The starting design is a helical minibinder of 84 residues that has no well-defined position on its target, a cupin domain-containing protein from Enterobacteriaceae. All structures and changes in binding described here are computed predictions, not laboratory measurements.

Target sequence: MKTSTHLFTRKSTECPDLATTFLDGSSRNAVILHSSAIGIGTYNPGWRWSLHAGTMTGKPSERHVGYIISGEMMVRDSDGNENLVHAGEAFEVAENHDAWVVGDTPCVALDFIHLLR

Starting design: SDEFVEELLREMDEAVEEAESEGLEEIPEAYVEPAYGLAGGIREAEESGAFAGDEEKRENFERALRQTVENFRSMIRILEDQNR

Predicted structure:
């Protein structure tokens, strides 16, 4: 099959290709398109990547591209610099980061994964 | 517990074997290792008593493992469809 002929693809995160429940009960749904995957996560207050996601595999976090729909997310990069990301902001962080929901407001966020083909 | 984990890992191994027999040359490590890591995490927590008195923690780990195996199977089907 020639893969260069995919002209249009549509999926809904309500019928996700991948569904994940994190260890604190937060959740993420993802759809696999042709060149990219898009996830949408609902991260509860108290969610922290290193406690509730990273411990699931024991592997460090990978480079991450995100966009905050609502709430806020603190991101700590591998140098220890902390950056608060607000609703309406896109961000990218290199591998070996941590992230957590600040305050009592849930964070709803998109993430974007480039698929190698 | 142990039977639950072993059954899911067996299902994972079978899915890998089937995909390889159908010509999928390489399954990305990122799809396989999460399930094995979670299985190890569950076993370690049982051995250390970390689940004692915390049934919700055990349920979350087991749900995560089941979903990871289901996600792996879903990804294999997608990769097979895209390689046609």
């Amino acid at each position: 099959m020639k893969t260069s002929t995919h002209l249009f693809t549509r999926k809904s995160t309500e019928c996700p290709d991948l569904a994940t429940t994190f260890l604190d009960g937060s959740s993420r749904n993802a759809v696999i398109l042709h060149s990219s995957a898009i996830g949408i996560g609902t991260y509860n207050p108290g969610w922290r990547w290193s406690l509730h996601a990273g411990t699931m595999t024991g592997k460090p976090s990978e480079r991450h591209v995100g966009y905050i729909i609502s709430g806020e997310m603190m991101v700590r990069d591998s140098d220890g610099n902390e950056n608060l990301v607000h609703a309406g902001e896109a961000f990218e962080v290199a591998e070996n980061h941590d992230a957590w929901v600040v305050g009592d407001t849930p964070c709803v966020a998109l993430d974007f994964i480039h698929l190698l083909r | 517990s142990d039977e639950f984990v072993e059954e899911l890992l067996r299902e994972m191994d079978e899915a890998v074997e089937e995909a390889e027999s159908e010509g999928l040359e390489e399954i990305p490590e990122a799809y396989v290792e999460p399930a094995y890591g979670l299985a190890g995490g569950i076993r370690e927590a049982e051995e250390s008593g970390a689940f004692a008195g915390d049934e919700e923690k055990r349920e979350n780990f087991e749900r995560a493992l089941r979903q990871t195996v289901e996600n792996f199977r879903s990804m294999i089907r997608i990769l097979e469809d895209q390689n046609r």

Each step makes one mutation in the binder and is compared with the best design so far, from which it derives.

## Step 1: Phe61 to Tyr

Phe61 lies in the binder's third helix and has no assignable contacts, since the starting design's placement is uncertain. With Tyr, predicted affinity is far higher, and the mutation is carried forward. The binder now takes up a defined position, with Tyr61 resting against target Leu23. Tyr differs from Phe only by a hydroxyl, which may suit a partly exposed site, but the packing alone does not explain so large a gain.

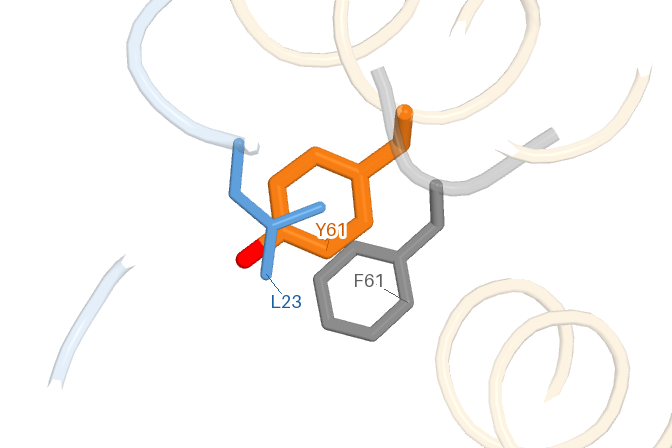
Phe61 to Tyr beside target Leu23, with the old side chain in gray, the new one in orange and the target in blue. Each close-up shows one of several predicted models, with close polar atoms joined by dashes; the text follows the consensus of the predictions, so the two can differ.

## Step 2: Asn60 to Tyr

The neighboring Asn60 lightly brushes the target from Thr21 to Gly25, where a strand runs into a loop. Replacing it with Tyr lowers predicted affinity sharply, so Asn stays. The variant has no reliable placement, perhaps because a bulky ring cannot fit so close to the loop.

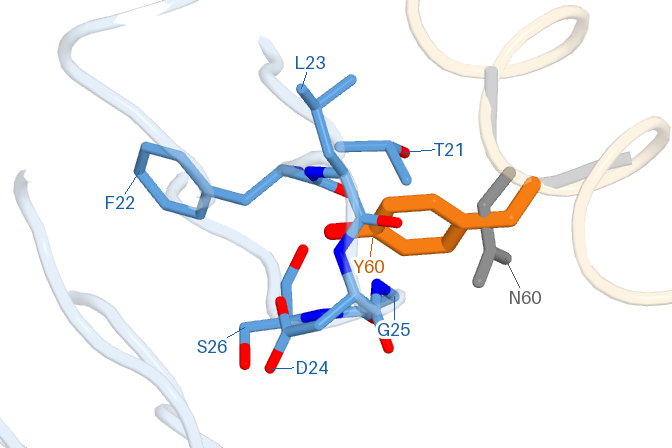
Asn60 to Tyr, overlaid on the earlier design's pose, with target residues Thr21 to Ser26.

## Step 3: Asn71 to Val

Further along helix 3, Asn71 lies against target Leu18 and hydrogen bonds to the backbone of target Ala19. Predicted affinity is far lower with Val, and the mutation is dropped. The binder no longer settles in a defined position. Val has no polar side-chain group to pair with the target strand and is a poor helix former, either of which could contribute.

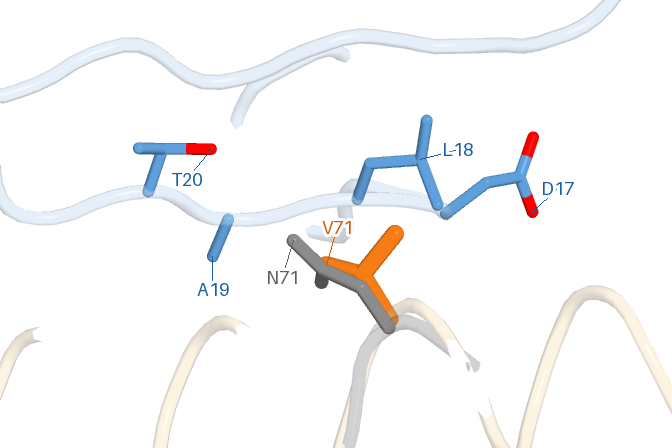
Asn71 to Val, superimposed on the earlier design's pose, with target Asp17, Leu18, Ala19 and Thr20.

## Step 4: Ile78 to Val

Ile78, late in helix 3, sits against target Asp17 and Ile32. Shortening it to Val gives lower predicted affinity, and Ile is retained. Val reaches the same residues, while binder Gln82 gains a hydrogen bond to the backbone of target Leu33. The smaller side chain may fill the site less well, although the contacts offer no clear explanation.

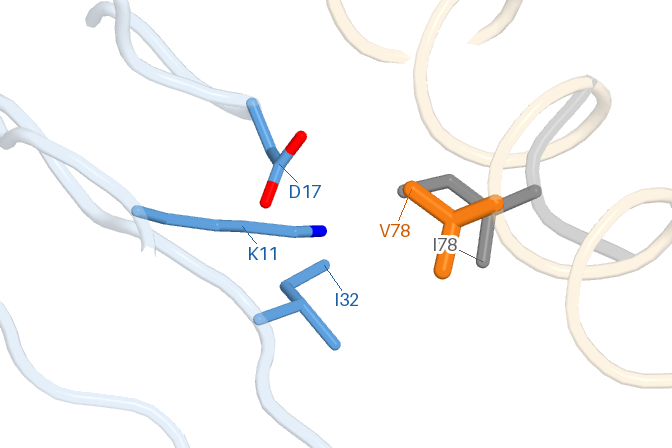
Ile78 to Val, with target Lys11, Asp17 and Ile32.

## Step 5: Gln67 to Arg

In the middle of helix 3, Gln67 contacts target Ala19 and Thr20 and hydrogen bonds to both the backbone and side chain of target Thr21. The Arg variant has lower predicted affinity and is set aside. Arg67 keeps only the contact with Ala19. The lost hydrogen bonds are the likely cause, as the Arg side chain is longer and, unlike an amide, cannot act as an acceptor.

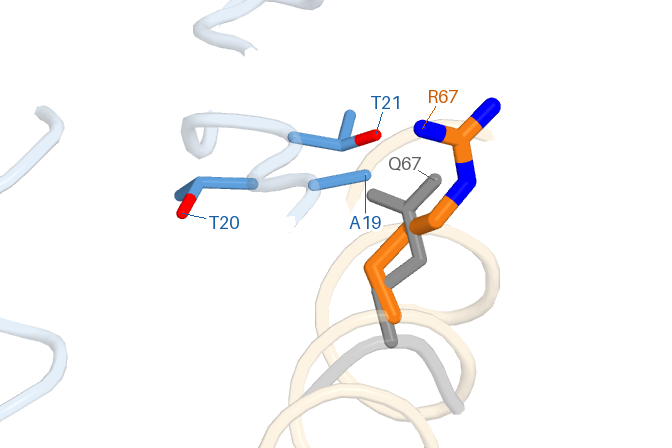
Gln67 to Arg, with target Ala19, Thr20 and Thr21.

## Step 6: Gln67 to Glu

The same Gln67, spanning target Ala19 to Thr21, changes to the similarly shaped but negatively charged Glu. Predicted affinity falls, so Gln remains. Glu67 preserves the hydrogen bonds to Thr21, but its packing shifts from Ala19 and Thr20 onto Thr21, and binder Gln82 gains a hydrogen bond to the backbone of target Leu33. This suggests that the fit along the strand matters in addition to the hydrogen bonds.

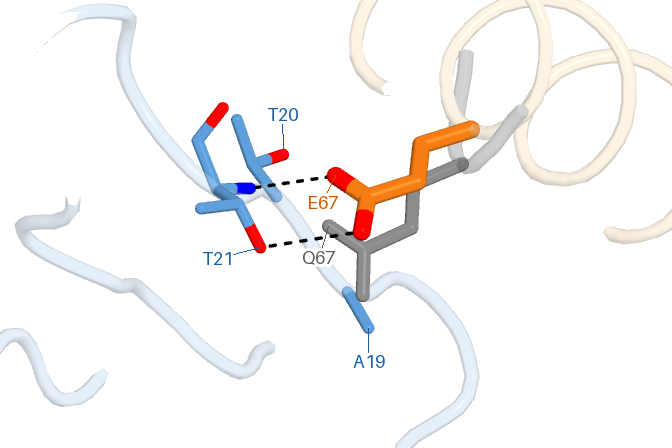
Gln67 to Glu, with target Ala19, Thr20 and Thr21.

## Step 7: Asn60 to Asp

Asn60, in glancing contact with target Thr21 to Gly25, becomes Asp, which is almost the same size. Predicted affinity is much lower, and the mutation is discarded. No dependable binding position remains. Bulk cannot account for this; more plausibly, the site needs the amide's hydrogen bond donor or disfavors a negative charge near target Asp24.

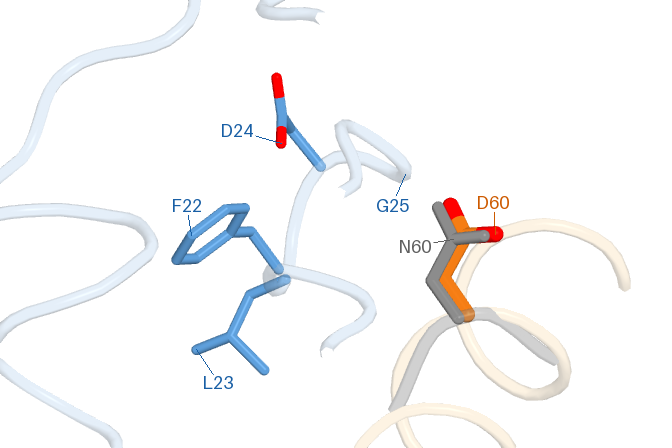
Asn60 to Asp, overlaid on the earlier design's pose, with target Phe22, Leu23, Asp24 and Gly25.

## Step 8: Tyr61 to Met

Tyr61, which rests on target Leu23, is exchanged for the flexible, nonpolar Met. A large drop in predicted affinity follows, and Tyr is kept. The binder's placement becomes uncertain, as it is with Phe here. Neither hydrophobicity nor an aromatic ring alone seems sufficient, which points to a need for the ring and hydroxyl together.

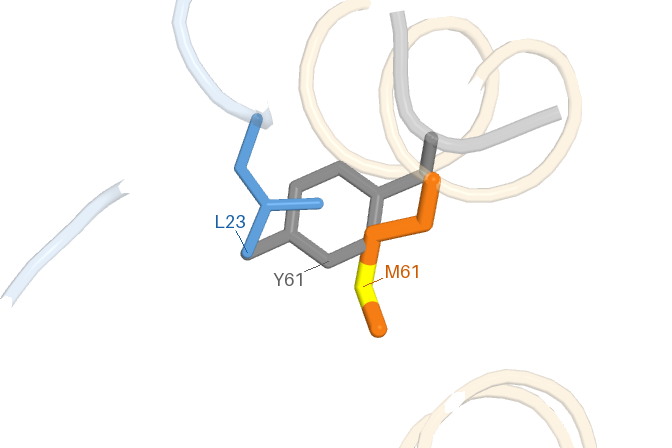
Tyr61 to Met, with target Leu23.

## Step 9: Ile78 to Lys

This mutation puts a positive charge where Ile78 meets target Asp17 and Ile32. Predicted affinity is far lower, so Ile stays. Although Lys could in principle pair with Asp17, the variant finds no settled position. The site probably needs a compact nonpolar group against Ile32, and nearby target Lys11 may also oppose the charge.

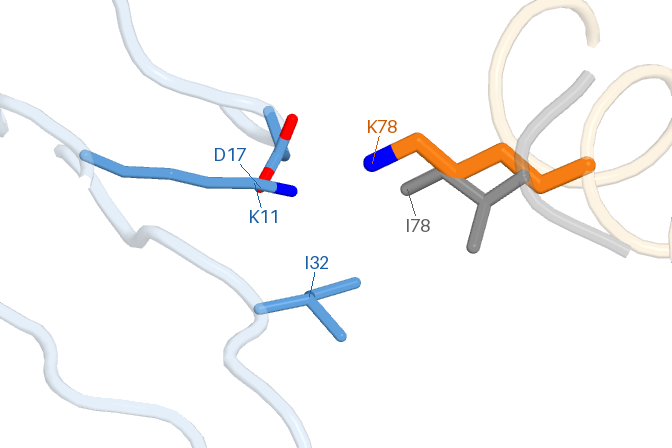
Ile78 to Lys, superimposed on the earlier design's pose, with target Lys11, Asp17 and Ile32.

## Step 10: Glu47 to Asn

Glu47, in binder helix 2, makes no consistent contact with the target. Predicted affinity is essentially unchanged with Asn, and the mutation is not adopted. Asn47 also stays clear of the target, which probably explains why losing the charge matters little.

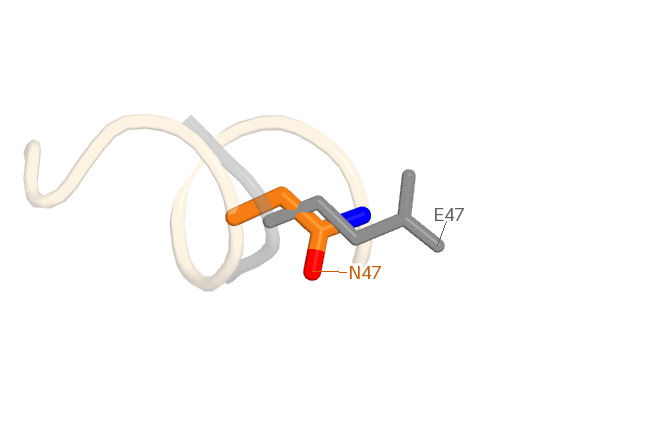
Glu47 to Asn, with no target residue near enough to be shown.

## Step 11: Gly37 to Arg

Gly37, also in helix 2, has no side chain and no persistent target contact. Arg raises predicted affinity greatly, and this variant becomes the best design so far. Arg37 hydrogen bonds to the backbone of target Thr55 and lies against target Thr57 and Gly58. Elsewhere, binder Asn60 gains packing with target Gly25, while binder Pro34 loses its packing with Thr57.

The long side chain reaches the end of a target helix, where exposed backbone carbonyls generally suit a positively charged donor. Replacing Gly may also steady the binder's own helix.

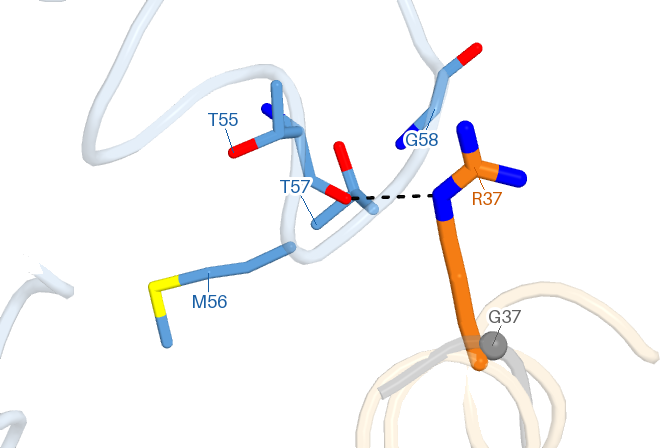
Gly37 to Arg, with target Thr55, Met56, Thr57 and Gly58.

## Step 12: Arg84 to Asn

Arg84, in the loop at the binder's C terminus, only grazes target Lys2 and Thr3. Asn leaves predicted affinity about the same and is not carried forward. It makes no lasting target contact, suggesting that the terminal contacts contribute little.

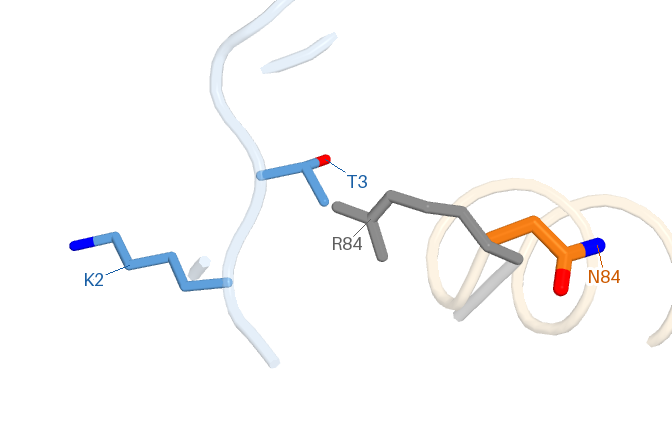
Arg84 to Asn, with target Lys2 and Thr3.

## Step 13: Phe4 to Tyr

Phe4 sits in binder helix 1, away from the target. Adding a hydroxyl makes no appreciable difference to predicted affinity, and Phe is retained. Tyr4 likewise has no target partner, so the benefit of the same substitution at position 61 appears specific to that site.

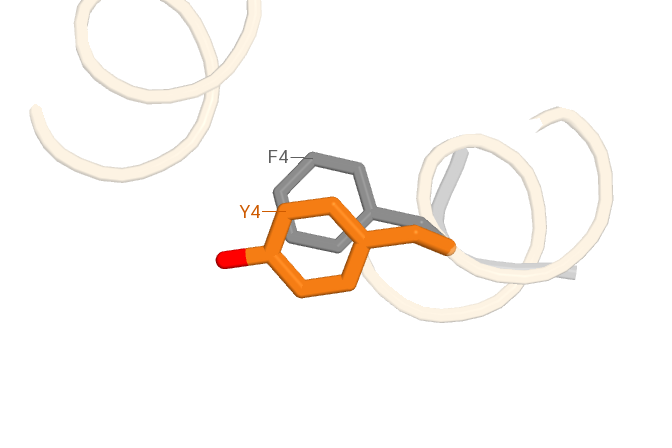
Phe4 to Tyr, with no target residue close enough to appear.

## Step 14: Pro34 to Gln

Pro34, in helix 2, is in marginal contact with target Met56 and Thr57. Predicted affinity is higher with Gln, and the mutation is kept. Gln34 lies against Met56, binder Asn60 gains a hydrogen bond to the backbone of target Leu23, and binder Arg37 loses its packing with Thr57. Since Pro interrupts helical hydrogen bonding, the gain may reflect a more regular helix and a small adjustment of the interface as well as the direct contact.

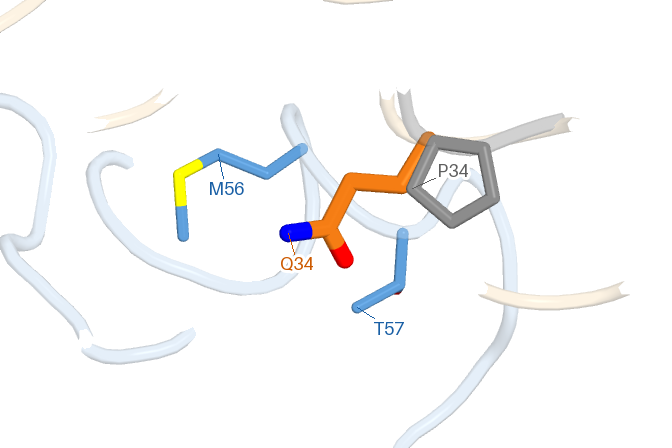
Pro34 to Gln, with target Met56 and Thr57.

## Step 15: Asn60 to Tyr

Tyr again replaces Asn60, which now hydrogen bonds to the backbone of target Leu23. Predicted affinity drops steeply, and Asn is retained. The binder loses its defined position despite the added helix 2 contacts. Together with the Asp result, this suggests that the target loop calls for a small, neutral, polar partner.

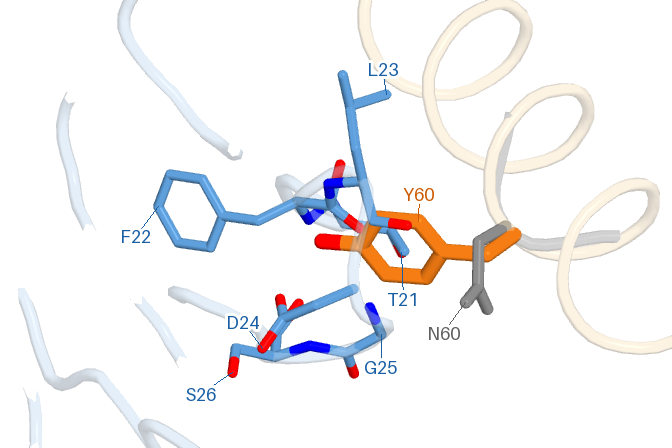
Asn60 to Tyr, placed on the earlier design's pose, with target residues Thr21 to Ser26.

## Step 16: Gln67 to Glu

With Gln34 and Arg37 present, Glu replaces Gln67, which still contacts target Ala19 and Thr20 and hydrogen bonds to Thr21. Predicted affinity holds roughly level, and Gln stays. Glu67 keeps the hydrogen bonds and now lies along Ala19, Thr20 and Thr21. Preserving the packing that is lost in step 6 may be why the charge is tolerated here.

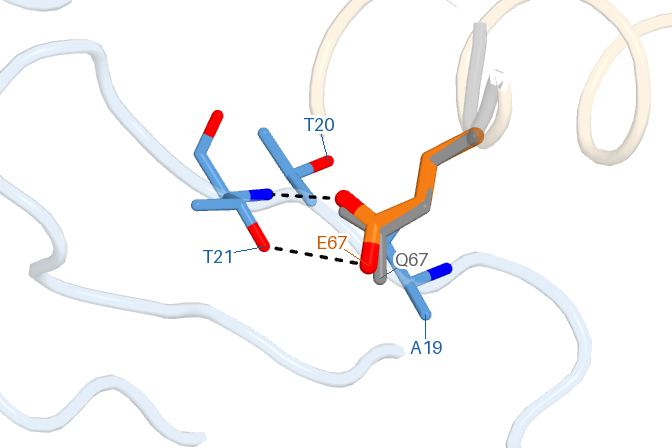
Gln67 to Glu, alongside target Ala19, Thr20 and Thr21.

## Step 17: Ile78 to Val

Ile78, still against target Asp17 and Ile32, is shortened to Val in the best design so far. There is little change in predicted affinity, and the mutation is not adopted. Val78 keeps the contact with Ile32 but loses that with Asp17. These contacts do not explain the difference from step 4, though the added helix 2 interactions may make a smaller side chain easier to tolerate.

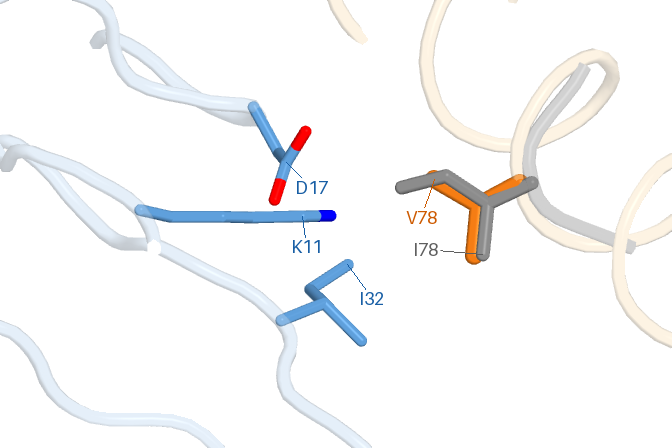
Ile78 to Val, alongside target Lys11, Asp17 and Ile32.

## Step 18: Arg84 to Asn

The terminal Arg84, now brushing only target Lys2, again becomes Asn. Predicted affinity is about the same, so Arg remains. Asn84 has no regular target contact, consistent with a terminus that adds little to the interface.

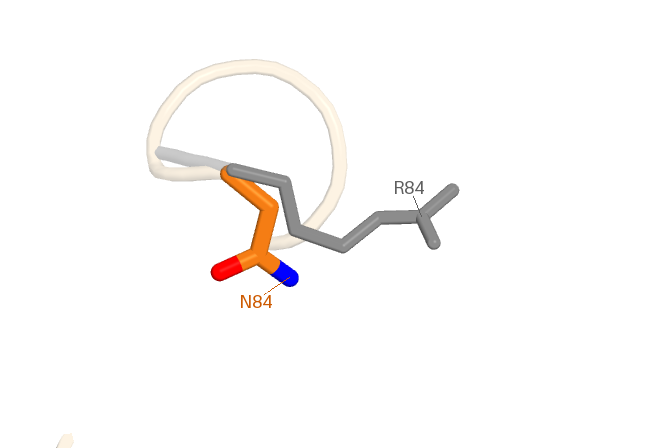
Arg84 to Asn, with no target residue near enough to be drawn.

## The resulting design and the target's preferences

The best design overall comes from step 14 and combines Phe61 to Tyr, Gly37 to Arg and Pro34 to Gln. Its predicted affinity is far higher than that of the starting design, and its interface is modelled with confidence.

Final design: SDEFVEELLREMDEAVEEAESEGLEEIPEAYVEQAYRLAGGIREAEESGAFAGDEEKRENYERALRQTVENFRSMIRILEDQNR

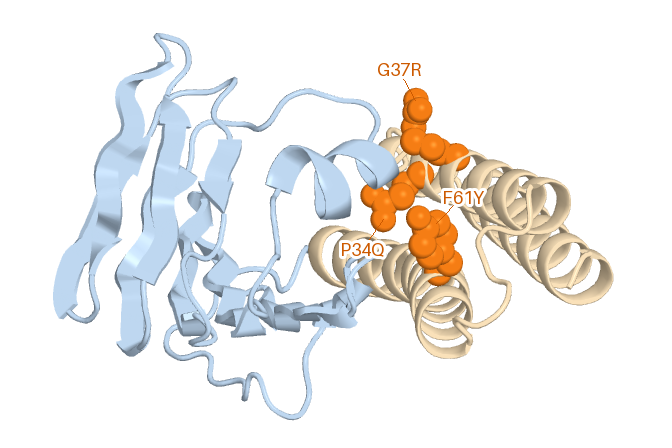
The whole final complex, with the target in pale blue, the binder in pale orange and side chains that differ from the start as orange spheres.

The predictions favor a binder that lays helix 3 along the target strand from Asp17 to Phe22, using polar side chains to engage its backbone. Binder Gln67 hydrogen bonds to target Thr21, Asn71 to Ala19 and Ser74 to Asp17, while Arg63 rests on Thr21. At one end, the target's Leu23 loop favors a small neutral amide at binder position 60 and Tyr at 61. At the other, nonpolar side chains suit the surface, with binder Met75 against target Leu18 and Ile32, and binder Ile78 against Asp17 and Ile32.

Helix 2 covers a second patch, from target Thr55 to Lys59, where the predictions favor Arg over Gly at binder position 37 and Gln over Pro at 34. In the final model, both join binder Leu38 around target Met56. Arg37 also meets target Gly58, although its hydrogen bond to Thr55 is not seen there, and binder Glu33 forms a salt bridge with target Lys59. The roles of binder positions 33, 38, 63, 74 and 75 rest on modelled contacts alone, as none is mutated.

The predictions argue against Tyr or Asp at binder position 60, Phe or Met at 61, Arg at 67, Val at 71 and Lys at 78. Glu67 and Val78 are tolerated only in the design carrying Gln34 and Arg37, and the mutations tried at 4, 47 and 84 make little difference. Overall, the modelled target prefers amides that meet its exposed backbone, flanked by close packing on Leu23, Ile32 and Met56.